# A nanobody interface with ribosomal protein uL24

The target was large ribosomal subunit protein uL24.

Target sequence: MASRIKKGDQVIVIAGKDKGKQGEIIRIDGHRVVVSNVNIVKRHTKPNPQRGISGGLIDREAPIHVSNIQILNPMTGKGDRVGFKILDDGCKLRIFRSTGEVIGA

Starting nanobody, numbered sequentially along the chain: QVQLQESGGGLVQPGGSLRLSCAASGFTLRNYFMSWVRQAPGEGREWVSSIGAFSDKTYYADSVKGRFTIARDNVKNTLYLLMDSLKSDDTAVYYCARTGYTGEWDSWGQGTQVTVSS

The two are predicted to dock like this:
């Protein structure tokens, strides 16, 4: 599941409270991902003047499950699924299933 | 009201340059995967270029790579397509398109005509 998606992928949220939001994957943690401007929550942050952190409630993206997203295919402008093309040496290339194009090339 | 307004088209000689603009109102461009799509007379729509939501990633059709540049100005809420080294095959009506809530293109402008004279 996690190998289907990578940091930097453009995605659309297809389920849950953030359905329809679009953004870039900024972090992957197992079967959960952090997507830019998706699932914004407030977190209590202690002041740290040495790092320039004033503290308080700070907005940041929280993880969402990978099942809640689809990759965006630039050629179609649509949500798509990740497939794989297996080379003779056993290496896998990610592809968009709808067009067969290599993802991240 | 979601609105997209393309402009900047015109008649140019082969090898010439144009900058297309797409002014957006009723939504914030940065929040959406945005695309340029073109349609020549008697042909279907052809994807040209895209720019990612909350991202600097850009995407280009093979036919325009190295000649066209997509850009977004988040302050002006305007999408651009900078076209260099234009060819007669680039003659088309150019549309900007938004990938919408359902993950399909859901909004289009009226288009702007680009004509490259042979």
């Amino acid at each position: 599941m996690a190998s289907r998606i990578k940091k930097g992928d453009q995605v659309i949220v297809i389920a849950g409270k953030d359905k329809g939001k679009q953004g870039e994957i900024i972090r992957i943690d197992g079967h959960r991902v952090v997507v830019s401007n998706v699932n914004i929550v407030k977190r209590h942050t202690k002041p740290n003047p040495q790092r320039g952190i004033s503290g308080g409630l700070i907005d940041r993206e929280a993880p969402i499950h990978v099942s809640n997203i689809q990759i965006l295919n630039p050629m179609t402008g649509k949500g798509d699924r990740v497939g794989f093309k297996i080379l003779d040496d056993g290496c896998k290339l990610r592809i968009f299933r709808s067009t067969g194009e290599v993802i991240g090339a | 009201q979601v609105q997209l307004q393309e402009s900047g088209g015109g008649l140019v000689q082969p090898g010439g340059s144009l900058r297309l603009s797409c002014a957006a109102s009723g939504f914030t461009l940065r929040n959406y995967f945005m695309s340029w799509v073109r349609q020549a007379p008697g042909e279907g729509r052809e994807w040209v270029s895209s720019i990612g939501a909350f991202s600097d990633k850009t995407y280009y059709a093979d036919s325009v790579k190295g000649r066209f540049t997509i850009a977004r100005d988040n302050v002006k809420n305007t999408l651009y397509l900078l076209m260099d080294s234009l060819k007669s095959d680039d003659t088309a009506v150019y549309y900007c398109a938004r990938t919408g809530y359902t993950g399909e293109w859901d909004s289009w402008g009226q288009g702007t005509q680009v004509t490259v004279s042979s």

Nothing was measured in the laboratory; all structures and effects on binding are a model's predictions.

## The binder's loops around target Gln22 and Gly77

The first design combined Y32R+W105L. In the starting nanobody, which served as the reference, Tyr32 of CDR1 grazed target Gln22, and Trp105 of CDR3 lay against target Thr76 and Gly77. The variant was far less likely to bind, by the model, and could not be placed reliably on the target. Either the new charge or the loss of aromatic surface may have been responsible.

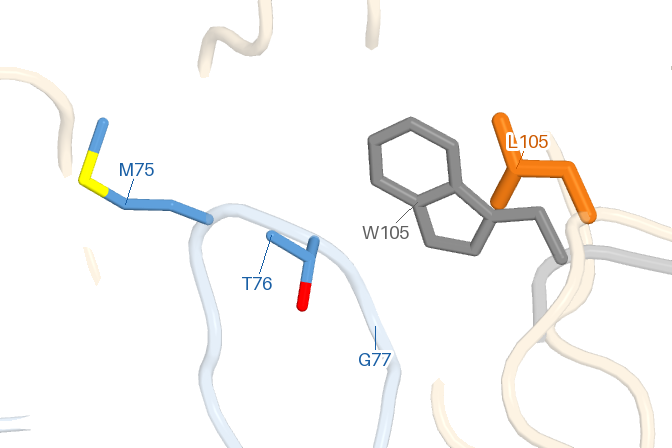
W105L beside target Met75, Thr76 and Gly77, with the old side chain gray, the new one orange and the target blue. Throughout, dashed lines are the polar contacts of just the one model drawn; the text follows the consensus of the predictions, so the two can differ.

G100T added a side chain to CDR3 where the backbone of Gly100 had hydrogen-bonded to target Gln22. It was predicted to be strongly deleterious, and no dependable arrangement of the complex emerged. A branched side chain probably either crowded this close approach or disfavored a backbone conformation open to glycine.

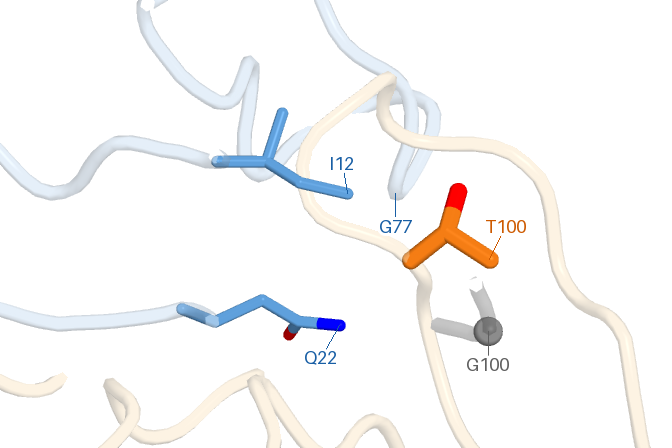
G100T overlaid on the reference pose, with target Ile12, Gln22 and Gly77.

## The surface at target Gln10 and Pro74

Y59H+G100D changed the same glycine together with Tyr59 of CDR2, whose ring rested on target Gln10 and Pro74. This design was expected to be a much weaker binder, and its position on the target was uncertain. The result fitted a need for glycine at position 100, so it said little about histidine at 59.

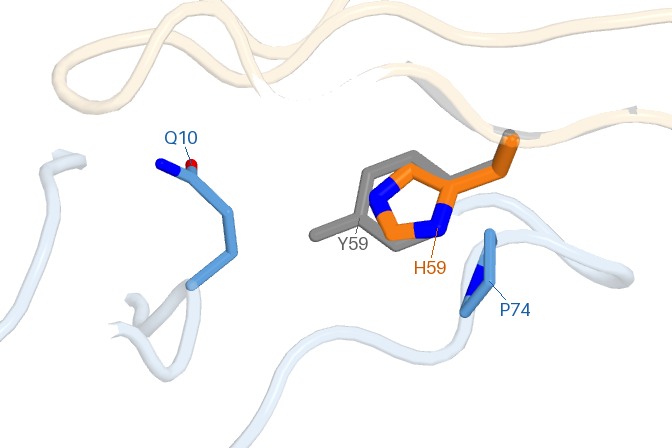
Y59H overlaid on the reference pose, with target Gln10 and Pro74.

A53Q+Y59L replaced that tyrosine ring and also lengthened Ala53 of CDR2, which touched target Gln22 and hydrogen-bonded through its backbone to target Gln10. The modelled interaction became far weaker, leaving no trustworthy contacts to examine. Glutamine may have been too long for the space, or leucine a poor substitute for a flat ring against proline.

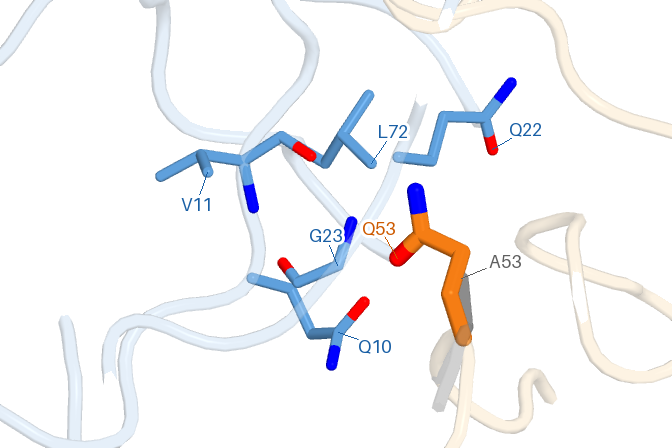
A53Q overlaid on the reference pose, near target Gln10, Gln22 and Leu72.

## CDR1 and the end of CDR3

In N31T+W105N, the binder gave up Asn31, at the fringe of target Gln22 and Asn37, and the tryptophan that covered target Thr76 and Gly77. The pair was predicted to be neutral and was not kept. Thr31 brushed only target Gln22, Asn105 made faint contact with the tryptophan's former partners, and binder Gly100 lost its hydrogen bond. The large indole ring thus appeared dispensable, at least in this combination.

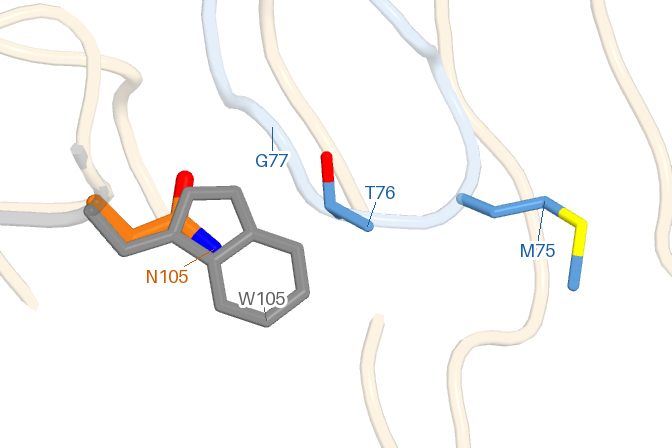
W105N beside target Met75, Thr76 and Gly77.

N31Q+F33S altered the peripheral Asn31 along with Phe33, which sat against target Gln10, Leu72 and Pro74 while its backbone bonded to target Gln22. The result was a far poorer predicted binder with no well-defined placement. Serine would leave the nonpolar leucine and proline largely uncovered, a plausible cause, although it was not tested alone.

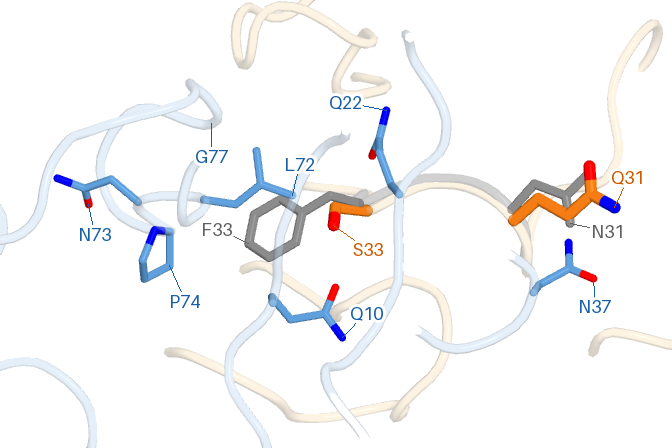
N31Q+F33S overlaid on the reference pose, with target Gln10, Gln22, Asn37, Leu72 and Pro74.

N31E+W105D put acidic side chains at the binder positions that skirted target Gln22 and Asn37 and covered target Thr76 and Gly77. By the model, binding became much less likely, and the geometry of the complex was unresolved. Since uncharged polar residues had been tolerated at the same two positions, negative charge was a reasonable suspect: a carboxylate is costly to remove from water without a suitable partner.

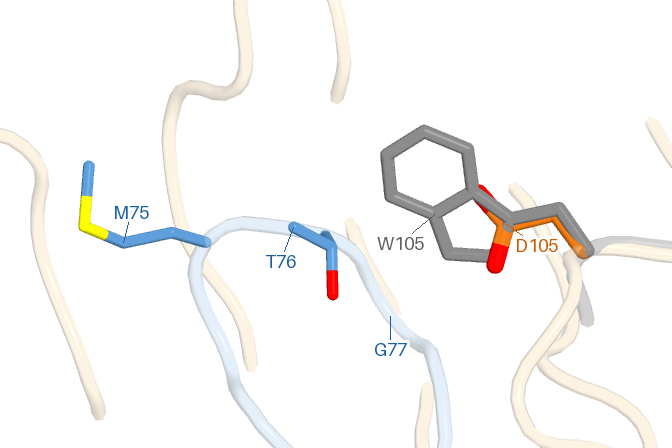
W105D overlaid on the reference pose, with target Met75, Thr76 and Gly77.

## Aromatic positions across the binder's loops

Y101T shortened a CDR3 side chain that had leaned on target Lys19 and Gly20. This design was expected to be a much stronger binder, and it became the reference. Thr101 kept the contact with target Gly20, lost the one with Lys19 and added none, so the contacts did not explain the gain. A compact residue may simply have let the loop settle more easily.

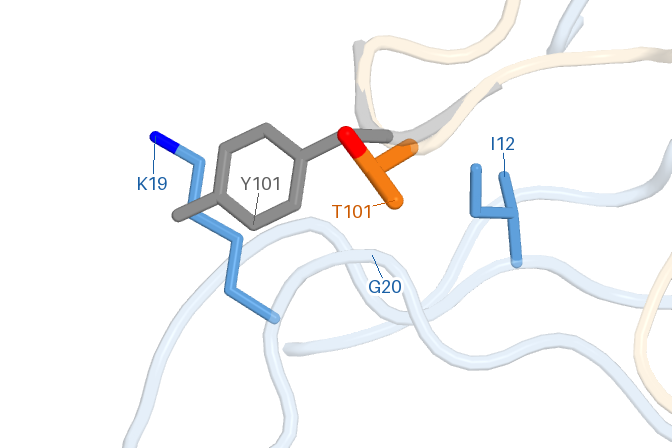
Y101T beside target Ile12, Lys19 and Gly20.

With Thr101 carried forward, Y32F+F33Y moved a hydroxyl group between neighboring CDR1 rings. Tyr32 had only skimmed target Gln22, whereas Phe33 met target Gln10, Leu72 and Pro74. The exchange was predicted to be strongly deleterious. Both new residues kept their predecessors' contacts, which left the loss unexplained. One possibility was that the hydroxyl of Tyr33 was poorly accommodated near the nonpolar patch.

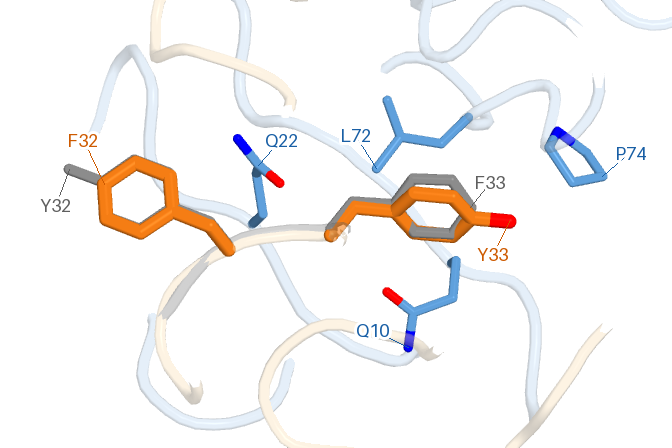
Y32F+F33Y with target Gln10, Gln22, Leu72 and Pro74.

Y59F removed the hydroxyl from Tyr59, which in the new reference lay against target Pro74. The modelled interaction was essentially unchanged, and tyrosine was retained. Phe59 contacted target Gln10 as well as Pro74, suggesting that the ring did the useful work here.

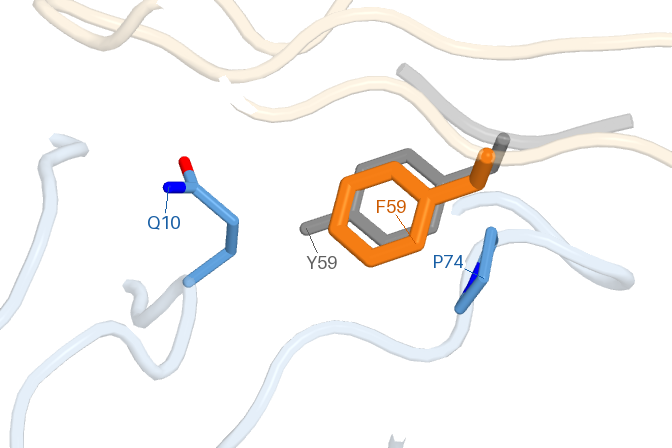
Y59F beside target Gln10 and Pro74.

## Contacts near target Gly8, Gly20 and Gly79

K57N+T101H changed binder residues that each rested on a target glycine, Lys57 on Gly8 and Thr101 on Gly20. The design was far less likely to bind, by the model, and its orientation could not be established. Histidine returned a ring to position 101 and may have shared tyrosine's disadvantage, though Asn57 could also have contributed.

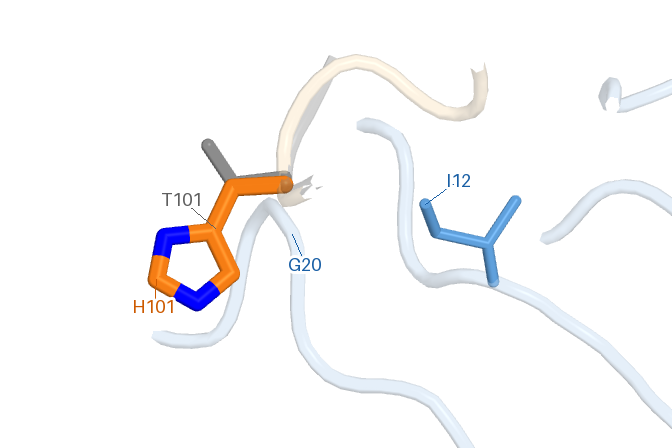
T101H beside target Ile12 and Gly20.

G103A added a methyl group to Gly103 of CDR3, whose main chain was hydrogen-bonded to that of target Gly79. It was predicted to be neutral, so the reference stood. Ala103 preserved the bond and reached target Ile12. There was evidently room for a methyl, but the extra nonpolar contact brought no clear advantage.

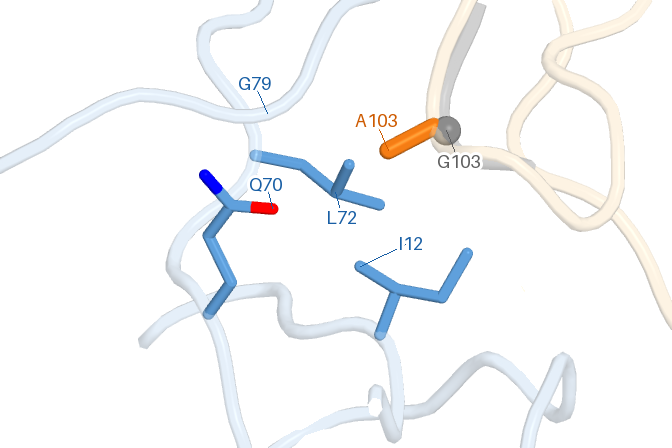
G103A with target Ile12, Gln70, Leu72 and Gly79.

## CDR2 along target Glu24 and Gln10

S55T+T101I enlarged Ser55, which touched and hydrogen-bonded to target Glu24, and Thr101, which lay on target Gly20. The pair gave a poorer predicted binder. Thr55 kept the hydrogen bond but lost the close packing, Ile101 still met target Gly20, and binder Lys57 gained a bond to the backbone of target Gly8. Added bulk at either site may have spoiled the fit.

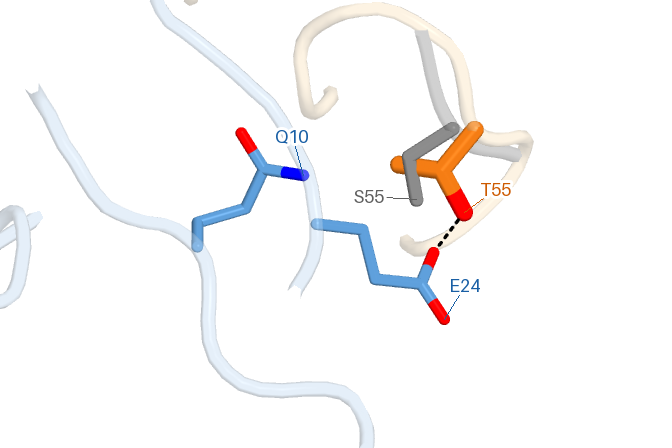
S55T beside target Gln10 and Glu24.

A53T replaced the alanine that sat against target Gln22 and bonded through its backbone to target Gln10. The modelled interaction became weaker. Thr53 kept these contacts and added a hydrogen bond to target Gln10, while binder Ser50 and Lys57 gained bonds to the target backbone at Pro74 and Gly8, respectively. Binder Ser55, however, no longer nestled against target Glu24. The larger residue probably shifted CDR2 at a cost that the new bonds did not repay.

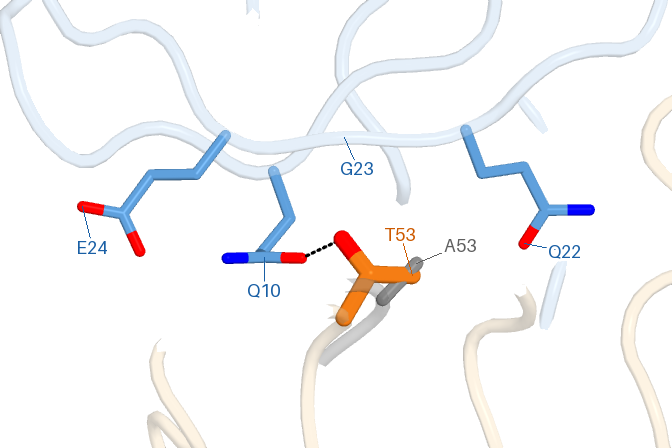
A53T with target Gln10, Gln22, Gly23 and Glu24.

## Target Leu72, Pro74 and the edges of the site

F33Y+G52A modified the ring that contacted target Gln10, Leu72 and Pro74, together with a CDR2 glycine just within reach of target Gln10. The design was expected to be a far weaker binder and had no reliable bound structure. Its resemblance to the outcome of Y32F+F33Y increased the suspicion on Tyr33, but crowding by Ala52 remained possible.

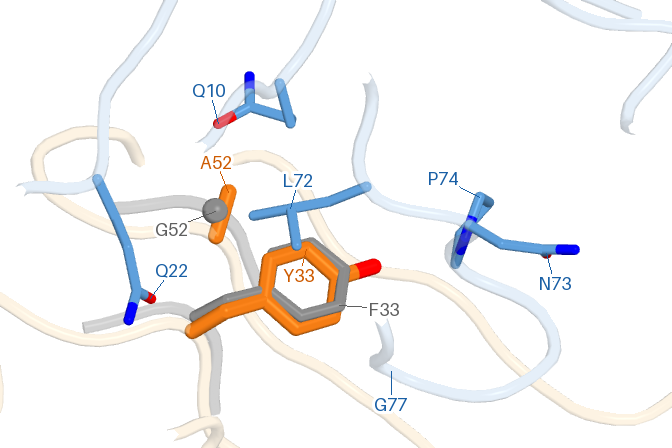
F33Y+G52A with target Gln10, Gln22, Leu72 and Pro74.

F33L+S55N exchanged the same ring for an aliphatic side chain and replaced the serine bonded to target Glu24. Binding was about as likely as before, by the model, and neither substitution was adopted. Leu33 lost contact with target Gln10 but still covered Leu72 and Pro74 and kept the backbone bond to Gln22. Asn55 touched target Glu24 without a hydrogen bond.

Elsewhere, binder Tyr32 settled against target Gln22, binder Ser50 met target Pro74 and bonded to its backbone, and binder Lys57 left target Gly8. These gains and losses may have cancelled.

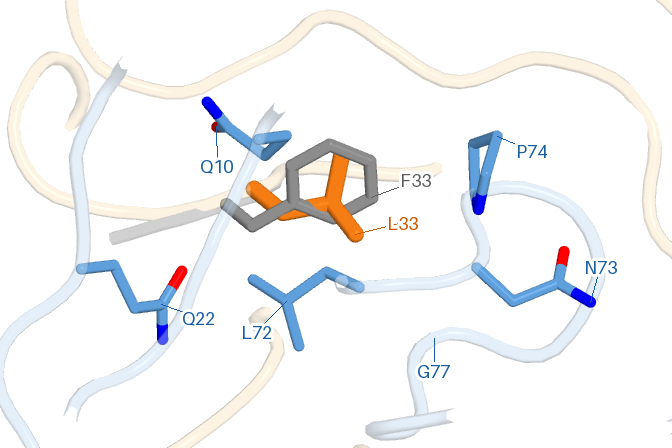
F33L with target Gln10, Gln22, Leu72 and Pro74.

K57A+T101V truncated the lysine lying on target Gly8 and swapped hydroxyl for methyl in the threonine on target Gly20. The combination was predicted to be neutral and left the reference in place. Ala57 made no lasting contact, while Val101 stayed against target Gly20. Because valine and threonine are similar in shape, size seemed to matter more than polarity at 101, and the lysine seemed to contribute little.

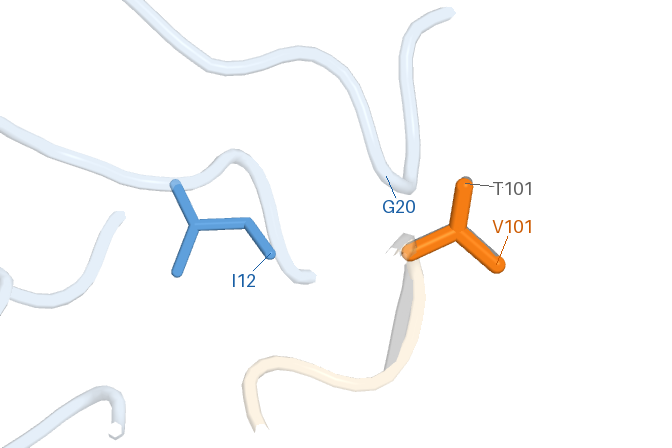
T101V beside target Ile12 and Gly20.

F33L+F54G removed two binder rings, that of Phe33 from target Gln10, Leu72 and Pro74, and that of Phe54 from target Asn37. This design was a better predicted binder and became the reference. Leu33 retained target Leu72, Pro74 and the backbone bond to Gln22, and the backbone of Gly54 formed a hydrogen bond to target Ser36. Binder Ser50 gained packing and a hydrogen bond at target Pro74, and binder Lys57 bonded to the backbone of target Gly8.

Glycine may have let CDR2 approach the target loop more closely. The neutral result for F33L+S55N was consistent with that reading, but neither F33L nor F54G was examined alone.

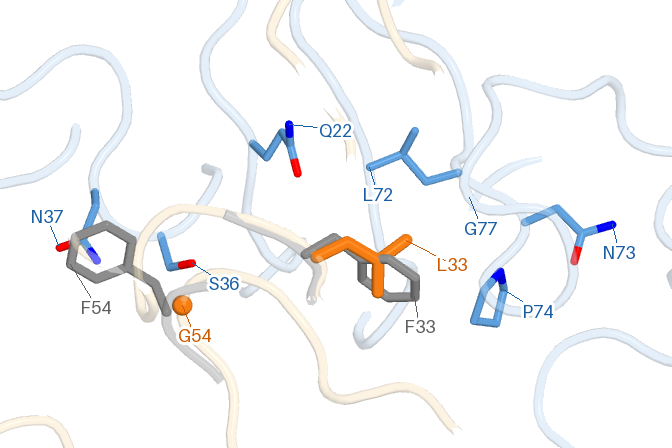
F33L+F54G with target Gln22, Ser36, Asn37, Leu72 and Pro74.

## The interface as a whole

The best design of the series carried F33L+F54G+Y101T. It was expected to be a far stronger binder than the starting nanobody, and its interface was modelled with confidence.

Final sequence: QVQLQESGGGLVQPGGSLRLSCAASGFTLRNYLMSWVRQAPGEGREWVSSIGAGSDKTYYADSVKGRFTIARDNVKNTLYLLMDSLKSDDTAVYYCARTGTTGEWDSWGQGTQVTVSS

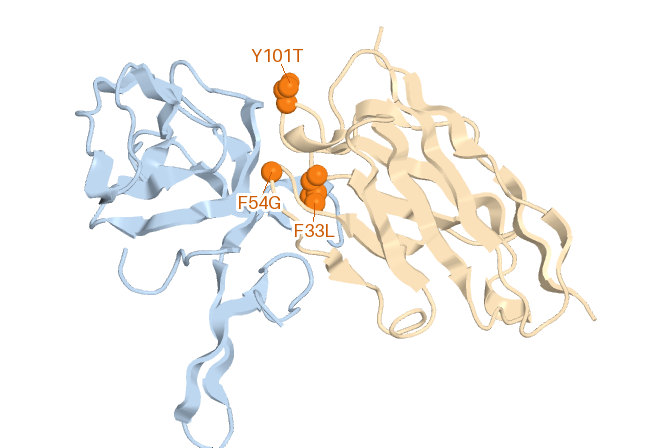
The final complex, with the target pale blue, the binder pale orange and the side chains that differ from the start as orange spheres.

The predictions favored a binder that brought its main chain close to this target. The backbones of binder residues 33, 99 and 100 bonded to target Gln22, and those of 53, 54 and 103 to target Gln10, Ser36 and Gly79, respectively. Around target Pro74 gathered binder Leu33, Trp47, Ser50 and Tyr59. Trp47, Ser50 and Thr99 were never varied, so their importance was inferred from contacts alone.

The preferred side chains were mostly compact: glycine at 100, alanine at 53, and threonine or possibly valine at 101. Position 33 suited nonpolar leucine or phenylalanine, and did best as leucine paired with glycine at 54. Either tyrosine or phenylalanine served at 59, and serine at 55 supplied a hydrogen bond to target Glu24. Position 103 accepted alanine, while 57 and 105 each tolerated a smaller residue in one pairing.

The predictions argued directly against threonine at 53 or 100 and tyrosine at 101. Less certainly, because the evidence came from paired substitutions, they disfavored serine or tyrosine at 33, histidine or isoleucine at 101, and acidic residues at 31 and 105. Added contacts alone did not ensure a better predicted binder; the favorable designs replaced bulky rings with smaller residues while preserving the backbone bonds and the nonpolar cover over target Leu72 and Pro74.